Scientist: A tryptophan stands out on a helix near the end of our target, an ArsR family DNA-binding transcriptional regulator. Our binder is a helical miniprotein of 94 residues.

The target sequence is: MDDVTPDLSGHTAVRQAPRHNGAMPSRRDPTDMPERAEVAYRSISGSSRMMTLRFLLDHPKSTVAAIADATGVSPASARVSLTDLEDAGYVTADVEGQRNGRTVRYSADRGKFVDDLSLLWSWMVR

The starting binder is: SFADYEAYLASFFSPMTMRFLRKVFADDPEAGREVGLAFARGVETGELKYFARAFRIAKRRFQLFKDDPEAGAGFAMFQIDLFRTYVEARRAHQ

Predicted starting complex, target first:
Amino acid sequence: MDDVTPDLSGHTAVRQAPRHNGAMPSRRDPTDMPERAEVAYRSISGSSRMMTLRFLLDHPKSTVAAIADATGVSPASARVSLTDLEDAGYVTADVEGQRNGRTVRYSADRGKFVDDLSLLWSWMVR
Amino acid sequence: SFADYEAYLASFFSPMTMRFLRKVFADDPEAGREVGLAFARGVETGELKYFARAFRIAKRRFQLFKDDPEAGAGFAMFQIDLFRTYVEARRAHQ
Repeated sequence: MDDVTPDLSGHTAVRQAPRHNGAMPSRRDPTDMPERAEVAYRSISGSSRMMTLRFLLDHPKSTVAAIADATGVSPASARVSLTDLEDAGYVTADVEGQRNGRTVRYSADRGKFVDDLSLLWSWMVR
Repeated sequence: SFADYEAYLASFFSPMTMRFLRKVFADDPEAGREVGLAFARGVETGELKYFARAFRIAKRRFQLFKDDPEAGAGFAMFQIDLFRTYVEARRAHQ
């Protein structure tokens, strides 16, 4: 039983008409996606990055070894994903300098990621 | 209420997402039921607008919990779980 709004009952046909009226771009046209939303999209589109981020949301202060073990990827793949997520600002390490010979623990930065994902969702439904 | 959809949603969502949903809809069970309905329609149809409705309802409720770190982590996980489900549902209905 679904008593949501009337736009649920015939939306496939309605969707076509507005999107082709004039020269307006599609709501999903990647060329108009906000940069923050695009970064968030790329971070969860890759299997390894998505699994790494999901694990860290539930298990803060985790090592590369723990991430690799939980996600089933090699430690090298986990490190690449962590680097990408750090560059995006979605993961932080507990070490601010050289990491040589140190056990590094990673955590998800929920605030920035939540905000960027909200932009992605808003863009997708414009 | 949300309870009407809990077992169904749990079959798609991680435990962290389910804890988030229980938390933010505890005192608004009608809004919780609306999320479940929207999500079910999204799974059944593959249409983005139903997933987007589920997102907007949860986002509105989350605003009341912005200062709660556990709710923040849960909302991030919910968005990931919702996005994954949308992609899978869309693919199934291509």

How do they meet?

Colleague: That tryptophan, Trp121, lies in a hydrophobic stretch of the target with Val114, Leu117 and Val125, while another target helix presents Arg54, Leu57 and Asp58. The binder covers this surface mainly with helices 4 and 5. Every structure and binding outcome here comes from computation, with no experimental measurement behind it.

Scientist: Call the best design so far the reference. What does Phe55Trp do to it?

Colleague: Predicted affinity rises sharply, and this becomes the reference. On binder helix 4, phenylalanine rests against target Ser118 and Trp121, and the larger indole also reaches Ser122. The pose shifts, so that binder Gln79 gains a hydrogen bond to target Ser118 and binder Ile80 trades target Leu53 for Ile44. Broader coverage and better seating probably both help.

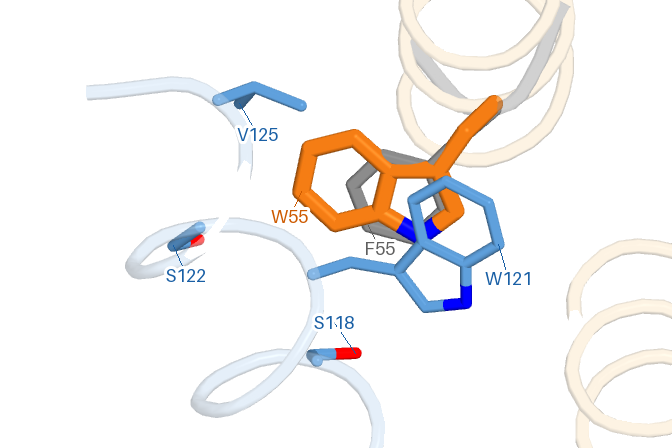
Phe55Trp, with the old binder overlaid on the new pose, the old side chain gray, the new one orange, and target Ser118, Trp121, Ser122 and Val125 blue. Dashes in these pictures mark polar contacts in a single prediction; a bond that most other predictions lack is treated as absent in the text.

Scientist: With Trp55 kept, how does Met77Tyr fare on helix 5?

Colleague: It is predicted to bind far more weakly. Methionine lies against target Arg54 and Leu57. Tyrosine keeps both, adds Asp58 and hydrogen-bonds to the Arg54 backbone. But the binder moves: its Met16 and Ala76 leave Leu57, and its Arg19 loses the salt bridge to Asp58. The rigid ring seems to displace neighbours that flexible methionine accommodates.

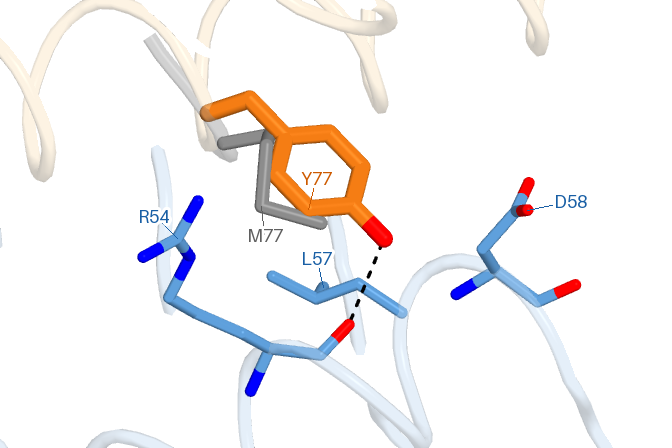
Met77Tyr beside target Arg54, Leu57 and Asp58.

Scientist: And Ala76Lys, next door?

Colleague: Predicted affinity falls steeply. Alanine nestles against target Leu57 and Phe113, whereas lysine only grazes Val114, with the binder in a different pose. A long, charged side chain probably cannot fit that close hydrophobic contact.

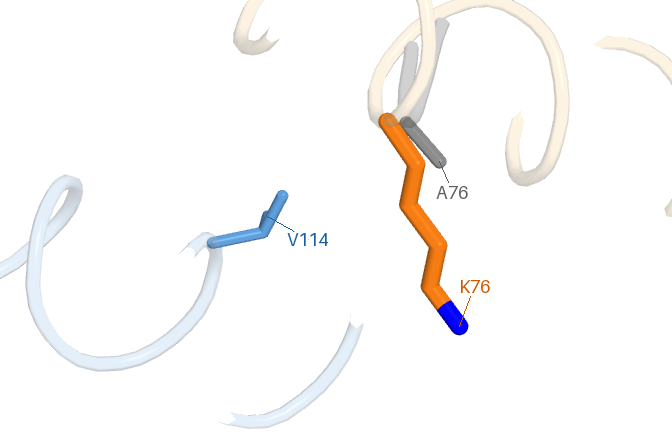
Ala76Lys near target Val114, with the old binder overlaid on the new pose.

Scientist: What about Leu82Phe, further along helix 5?

Colleague: This step is predicted to bind much more weakly. Either side chain touches target Trp121, but with phenylalanine the pose shifts. Binder Ile80 and Tyr86 pick up target Leu53 and Trp121, respectively, while binder Trp55 leaves Ser122 and binder Gln79 loses its hydrogen bonds to Ser118. The added packing apparently does not repay those losses.

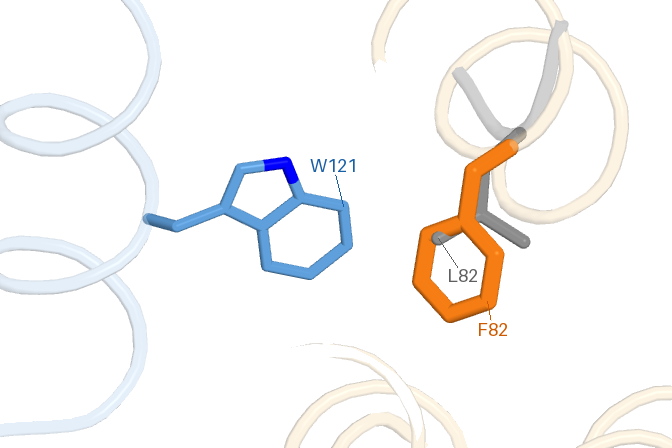
Leu82Phe next to target Trp121.

Scientist: Back on helix 4, what happens with Trp55Tyr?

Colleague: Predicted affinity falls, so tryptophan stays. Tyrosine still meets target Trp121 and hydrogen-bonds to Ser118, but no longer reaches Ser122. As the pose adjusts, binder Gln79 loses its own bonds to Ser118 and its contact with Trp121. Comparing all three aromatics suggests that the breadth of the indole is what suits this spot.

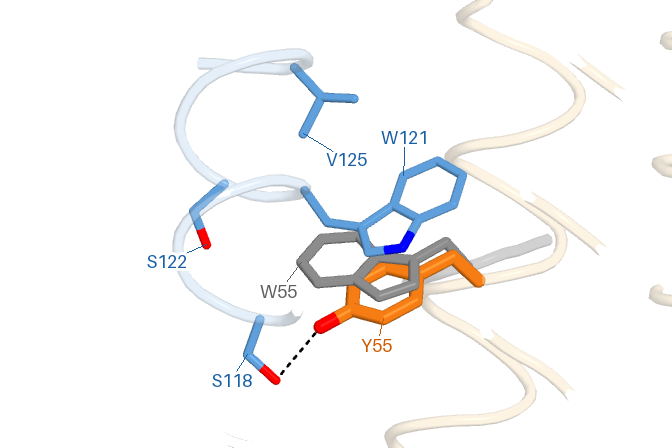
Trp55Tyr with target Ser118, Trp121, Ser122 and Val125.

Scientist: How does Ala52Gly do, a helical turn earlier?

Colleague: It is predicted to bind more tightly and becomes the reference. Alanine rests on target Val125, while glycine only brushes Val125 and Trp121. The binder resettles, bringing its Trp55 onto Val125, its Phe62 onto target Val114, and its Gln79 backbone into a hydrogen bond with Trp121. Glycine usually costs helix stability, but losing the methyl group may let the surrounding residues come closer.

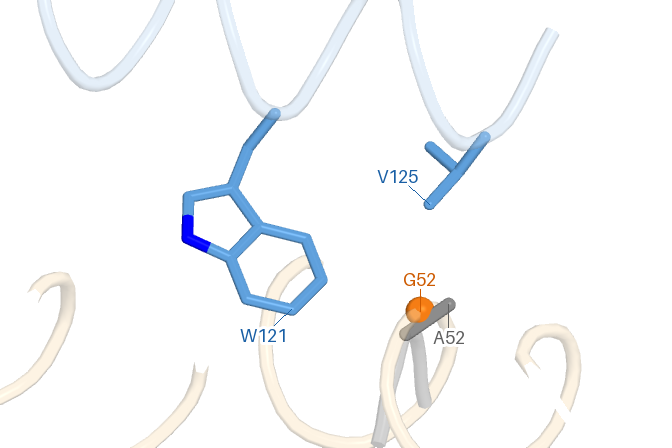
Ala52Gly facing target Trp121 and Val125.

Scientist: So we carry Trp55 and Gly52 forward. What does Gln79Phe give?

Colleague: A large fall in predicted affinity. From helix 5, glutamine hydrogen-bonds to the backbone of target Val114 and Ser118 and to the Ser118 hydroxyl, while lying against Leu117 and Trp121. A phenyl ring cannot supply those bonds, which may be the cause. The variant has no reliable placement, so its contacts are unknown.

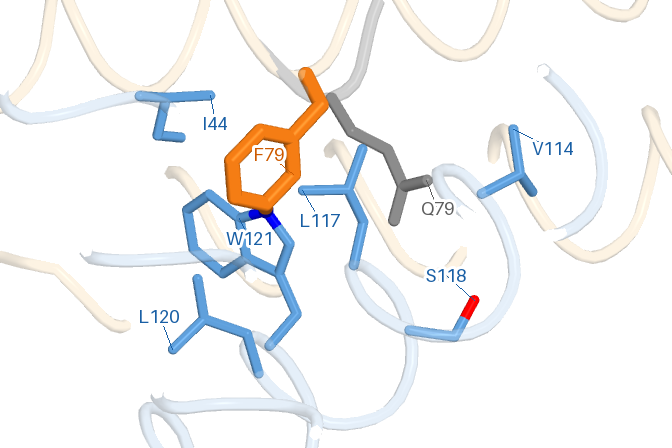
Gln79Phe among target Val114, Leu117, Ser118 and Trp121.

Scientist: And Gln79Arg?

Colleague: That is also predicted to bind far more weakly, again without a trustworthy pose. Arginine can donate hydrogen bonds, but it is longer and charged, and probably cannot sit where the neutral amide meets target Ser118.

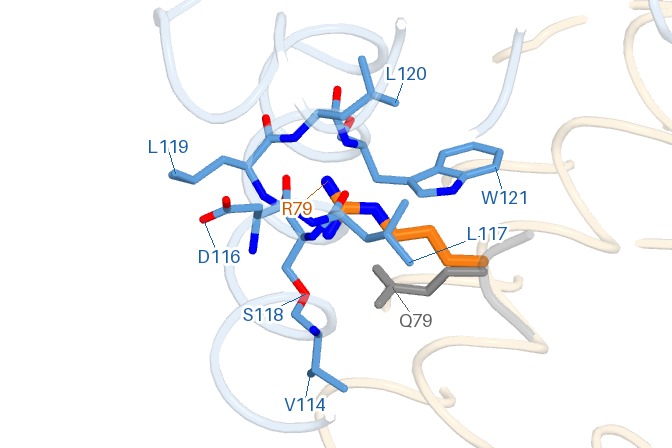
Gln79Arg overlaid on the earlier design's pose, near target Val114, Leu117, Ser118 and Trp121.

Scientist: What does Arg91Ala do, near the end of helix 5?

Colleague: Predicted affinity is about the same, and the reference stands. Neither residue holds a lasting contact with the target. Binder Val87 leaves target Pro6, and binder Arg90 loses its hydrogen bond to the target Asp7 backbone, which suggests that these loop contacts contribute little.

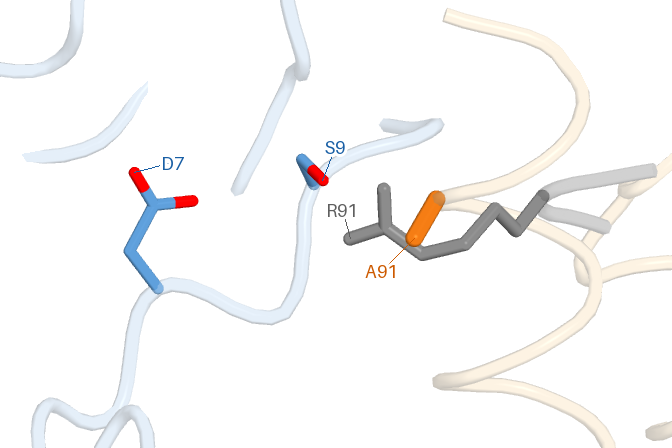
Arg91Ala with target Asp7 and Ser9.

Scientist: How about Phe13Tyr, in a binder loop?

Colleague: The mutation leaves predicted binding essentially unchanged and is not kept. Neither ring engages the target steadily. Binder Phe62 and Val87 slip off target Val114 and Pro6 at no evident cost.

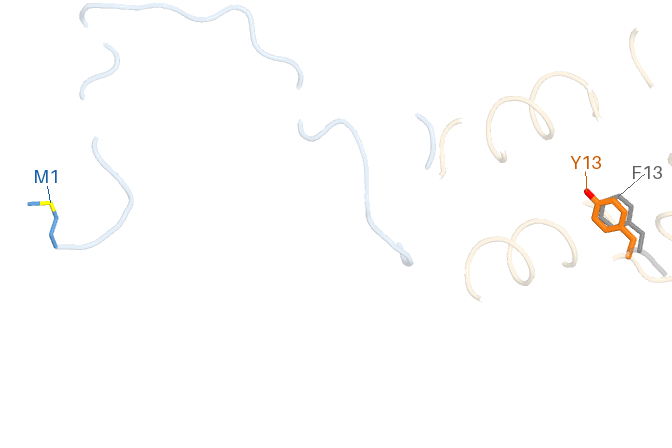
Phe13Tyr with target Met1.

Scientist: What comes of Ala76Tyr?

Colleague: Predicted affinity falls a long way. Alanine's snug fit against target Leu57 and Phe113 gives way to a complex that cannot be modelled with confidence. Since both lysine and uncharged tyrosine fare badly, size is the likely shared problem.

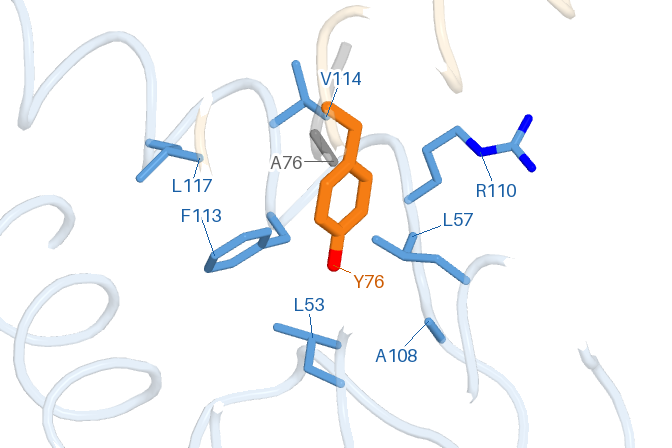
Ala76Tyr amid target Leu53, Leu57, Arg110, Phe113 and Val114.

Scientist: And Pro69Glu, early in helix 5?

Colleague: Predicted affinity holds level, so proline remains. Both residues only skim target Arg110, and glutamate forms no salt bridge despite its opposite charge. Binder Phe62, Val87 and Arg90 lose contact with target Val114, Pro6 and Asp7, respectively, to little effect.

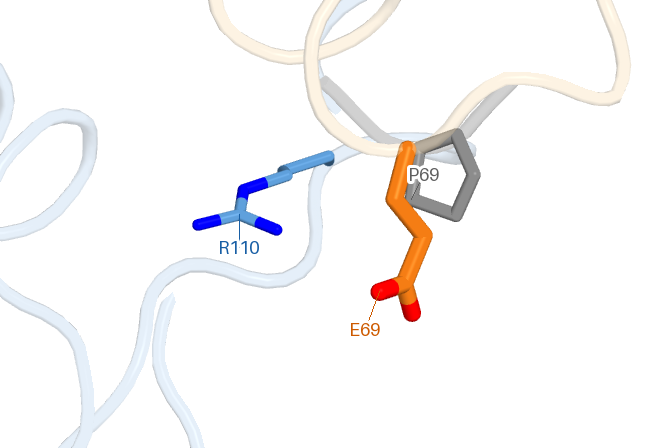
Pro69Glu near target Arg110.

Scientist: What does Val87Gln change, toward the other end of that helix?

Colleague: It is predicted to bind about as tightly as the reference, which stays. Valine touches target Pro6, whereas glutamine hardly reaches target Tyr41, and binder Arg90 lets go of the Asp7 backbone. This edge of the interface appears tolerant.

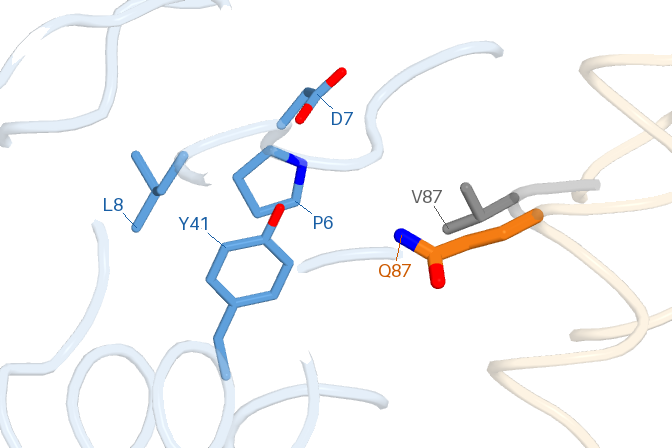
Val87Gln with target Pro6, Asp7, Leu8 and Tyr41.

Scientist: How does Gln79Asp compare?

Colleague: It is predicted to bind much more weakly. Aspartate keeps the contact with target Leu117 but none of glutamine's hydrogen bonds. In the shifted pose, binder Phe83 gains target Leu120, while the contacts with target Val114 from binder Phe62 and with the target's Pro6 and Asp7 disappear. Aspartate is shorter and has no side-chain donor for a backbone carbonyl. Taken with phenylalanine and arginine, this points to a need for glutamine's reach and neutral amide.

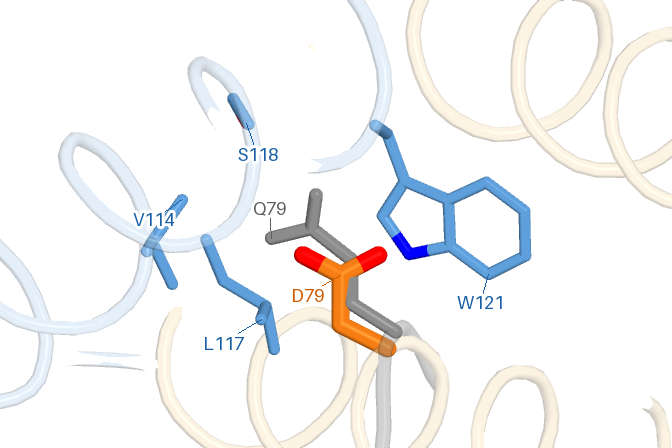
Gln79Asp beside target Val114, Leu117, Ser118 and Trp121.

Scientist: What about Ser11Val, on helix 1?

Colleague: There is no appreciable change in predicted affinity, and serine is retained. Both residues lie away from the target. Binder Arg90 swaps its hydrogen bond to target Asp7 for one to Thr5, and binder Val87 parts from Pro6.

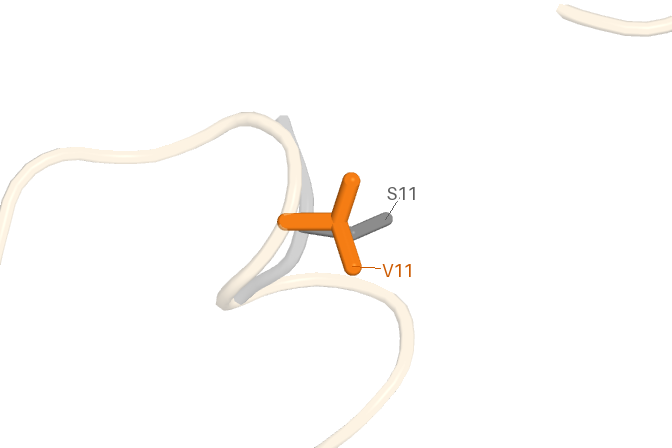
Ser11Val, with no target residue close enough to show.

Scientist: And Arg56Lys, on helix 4?

Colleague: Predicted binding stays much as it is, so the reference keeps arginine. Arginine lies against target Val125 and hydrogen-bonds to its backbone, while lysine makes only glancing contact. The binder's contacts with target Pro6 and Asp7 also lapse. That hydrogen bond seems dispensable, perhaps because water competes for it near the chain end.

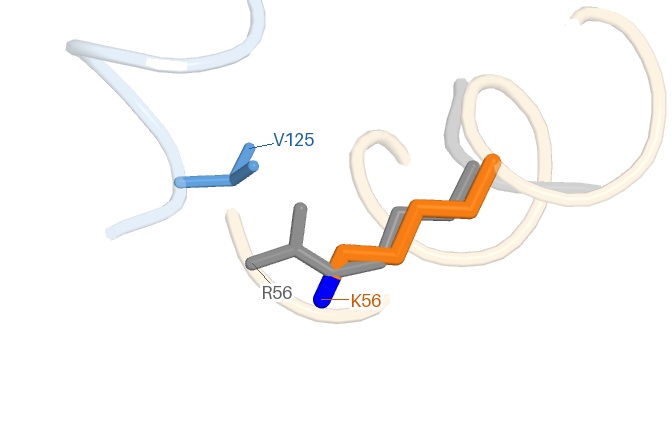
Arg56Lys next to target Val125.

Scientist: Which design comes out best overall?

Colleague: Phe55Trp+Ala52Gly, which has a confidently modelled interface and is predicted to bind far more tightly than the start.

Its sequence is: SFADYEAYLASFFSPMTMRFLRKVFADDPEAGREVGLAFARGVETGELKYFGRAWRIAKRRFQLFKDDPEAGAGFAMFQIDLFRTYVEARRAHQ

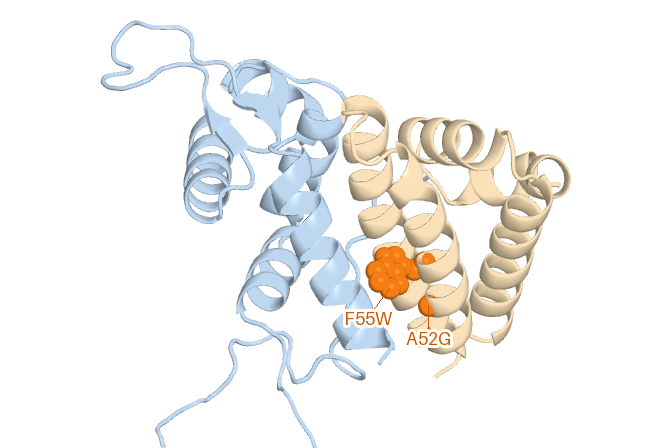
The whole final complex, with the target pale blue, the binder pale orange and the changes from Phe55Trp+Ala52Gly as orange spheres.

Scientist: What does this target want from a binder, then?

Colleague: The predictions favor a close fit along the target helix carrying Trp121. On the binder, that means a broad tryptophan at 55, glycine at 52, apparently to make room, and glutamine at 79 to hydrogen-bond with target Val114 and Ser118. They also favor a small alanine at 76, flexible methionine at 77 and leucine at 82. Binder Ile80 and Phe83 add hydrophobic contact, and binder Arg19 and Asp81 form salt bridges with target Asp58 and Arg54, though no step mutates them.

The mutations at binder positions 11, 13, 56, 69, 87 and 91 make little predicted difference. What the predictions argue against is bulk at 76, tyrosine at 77, phenylalanine at 82, a smaller ring at 55 and replacing the amide at 79, even when the change brings new contacts of its own.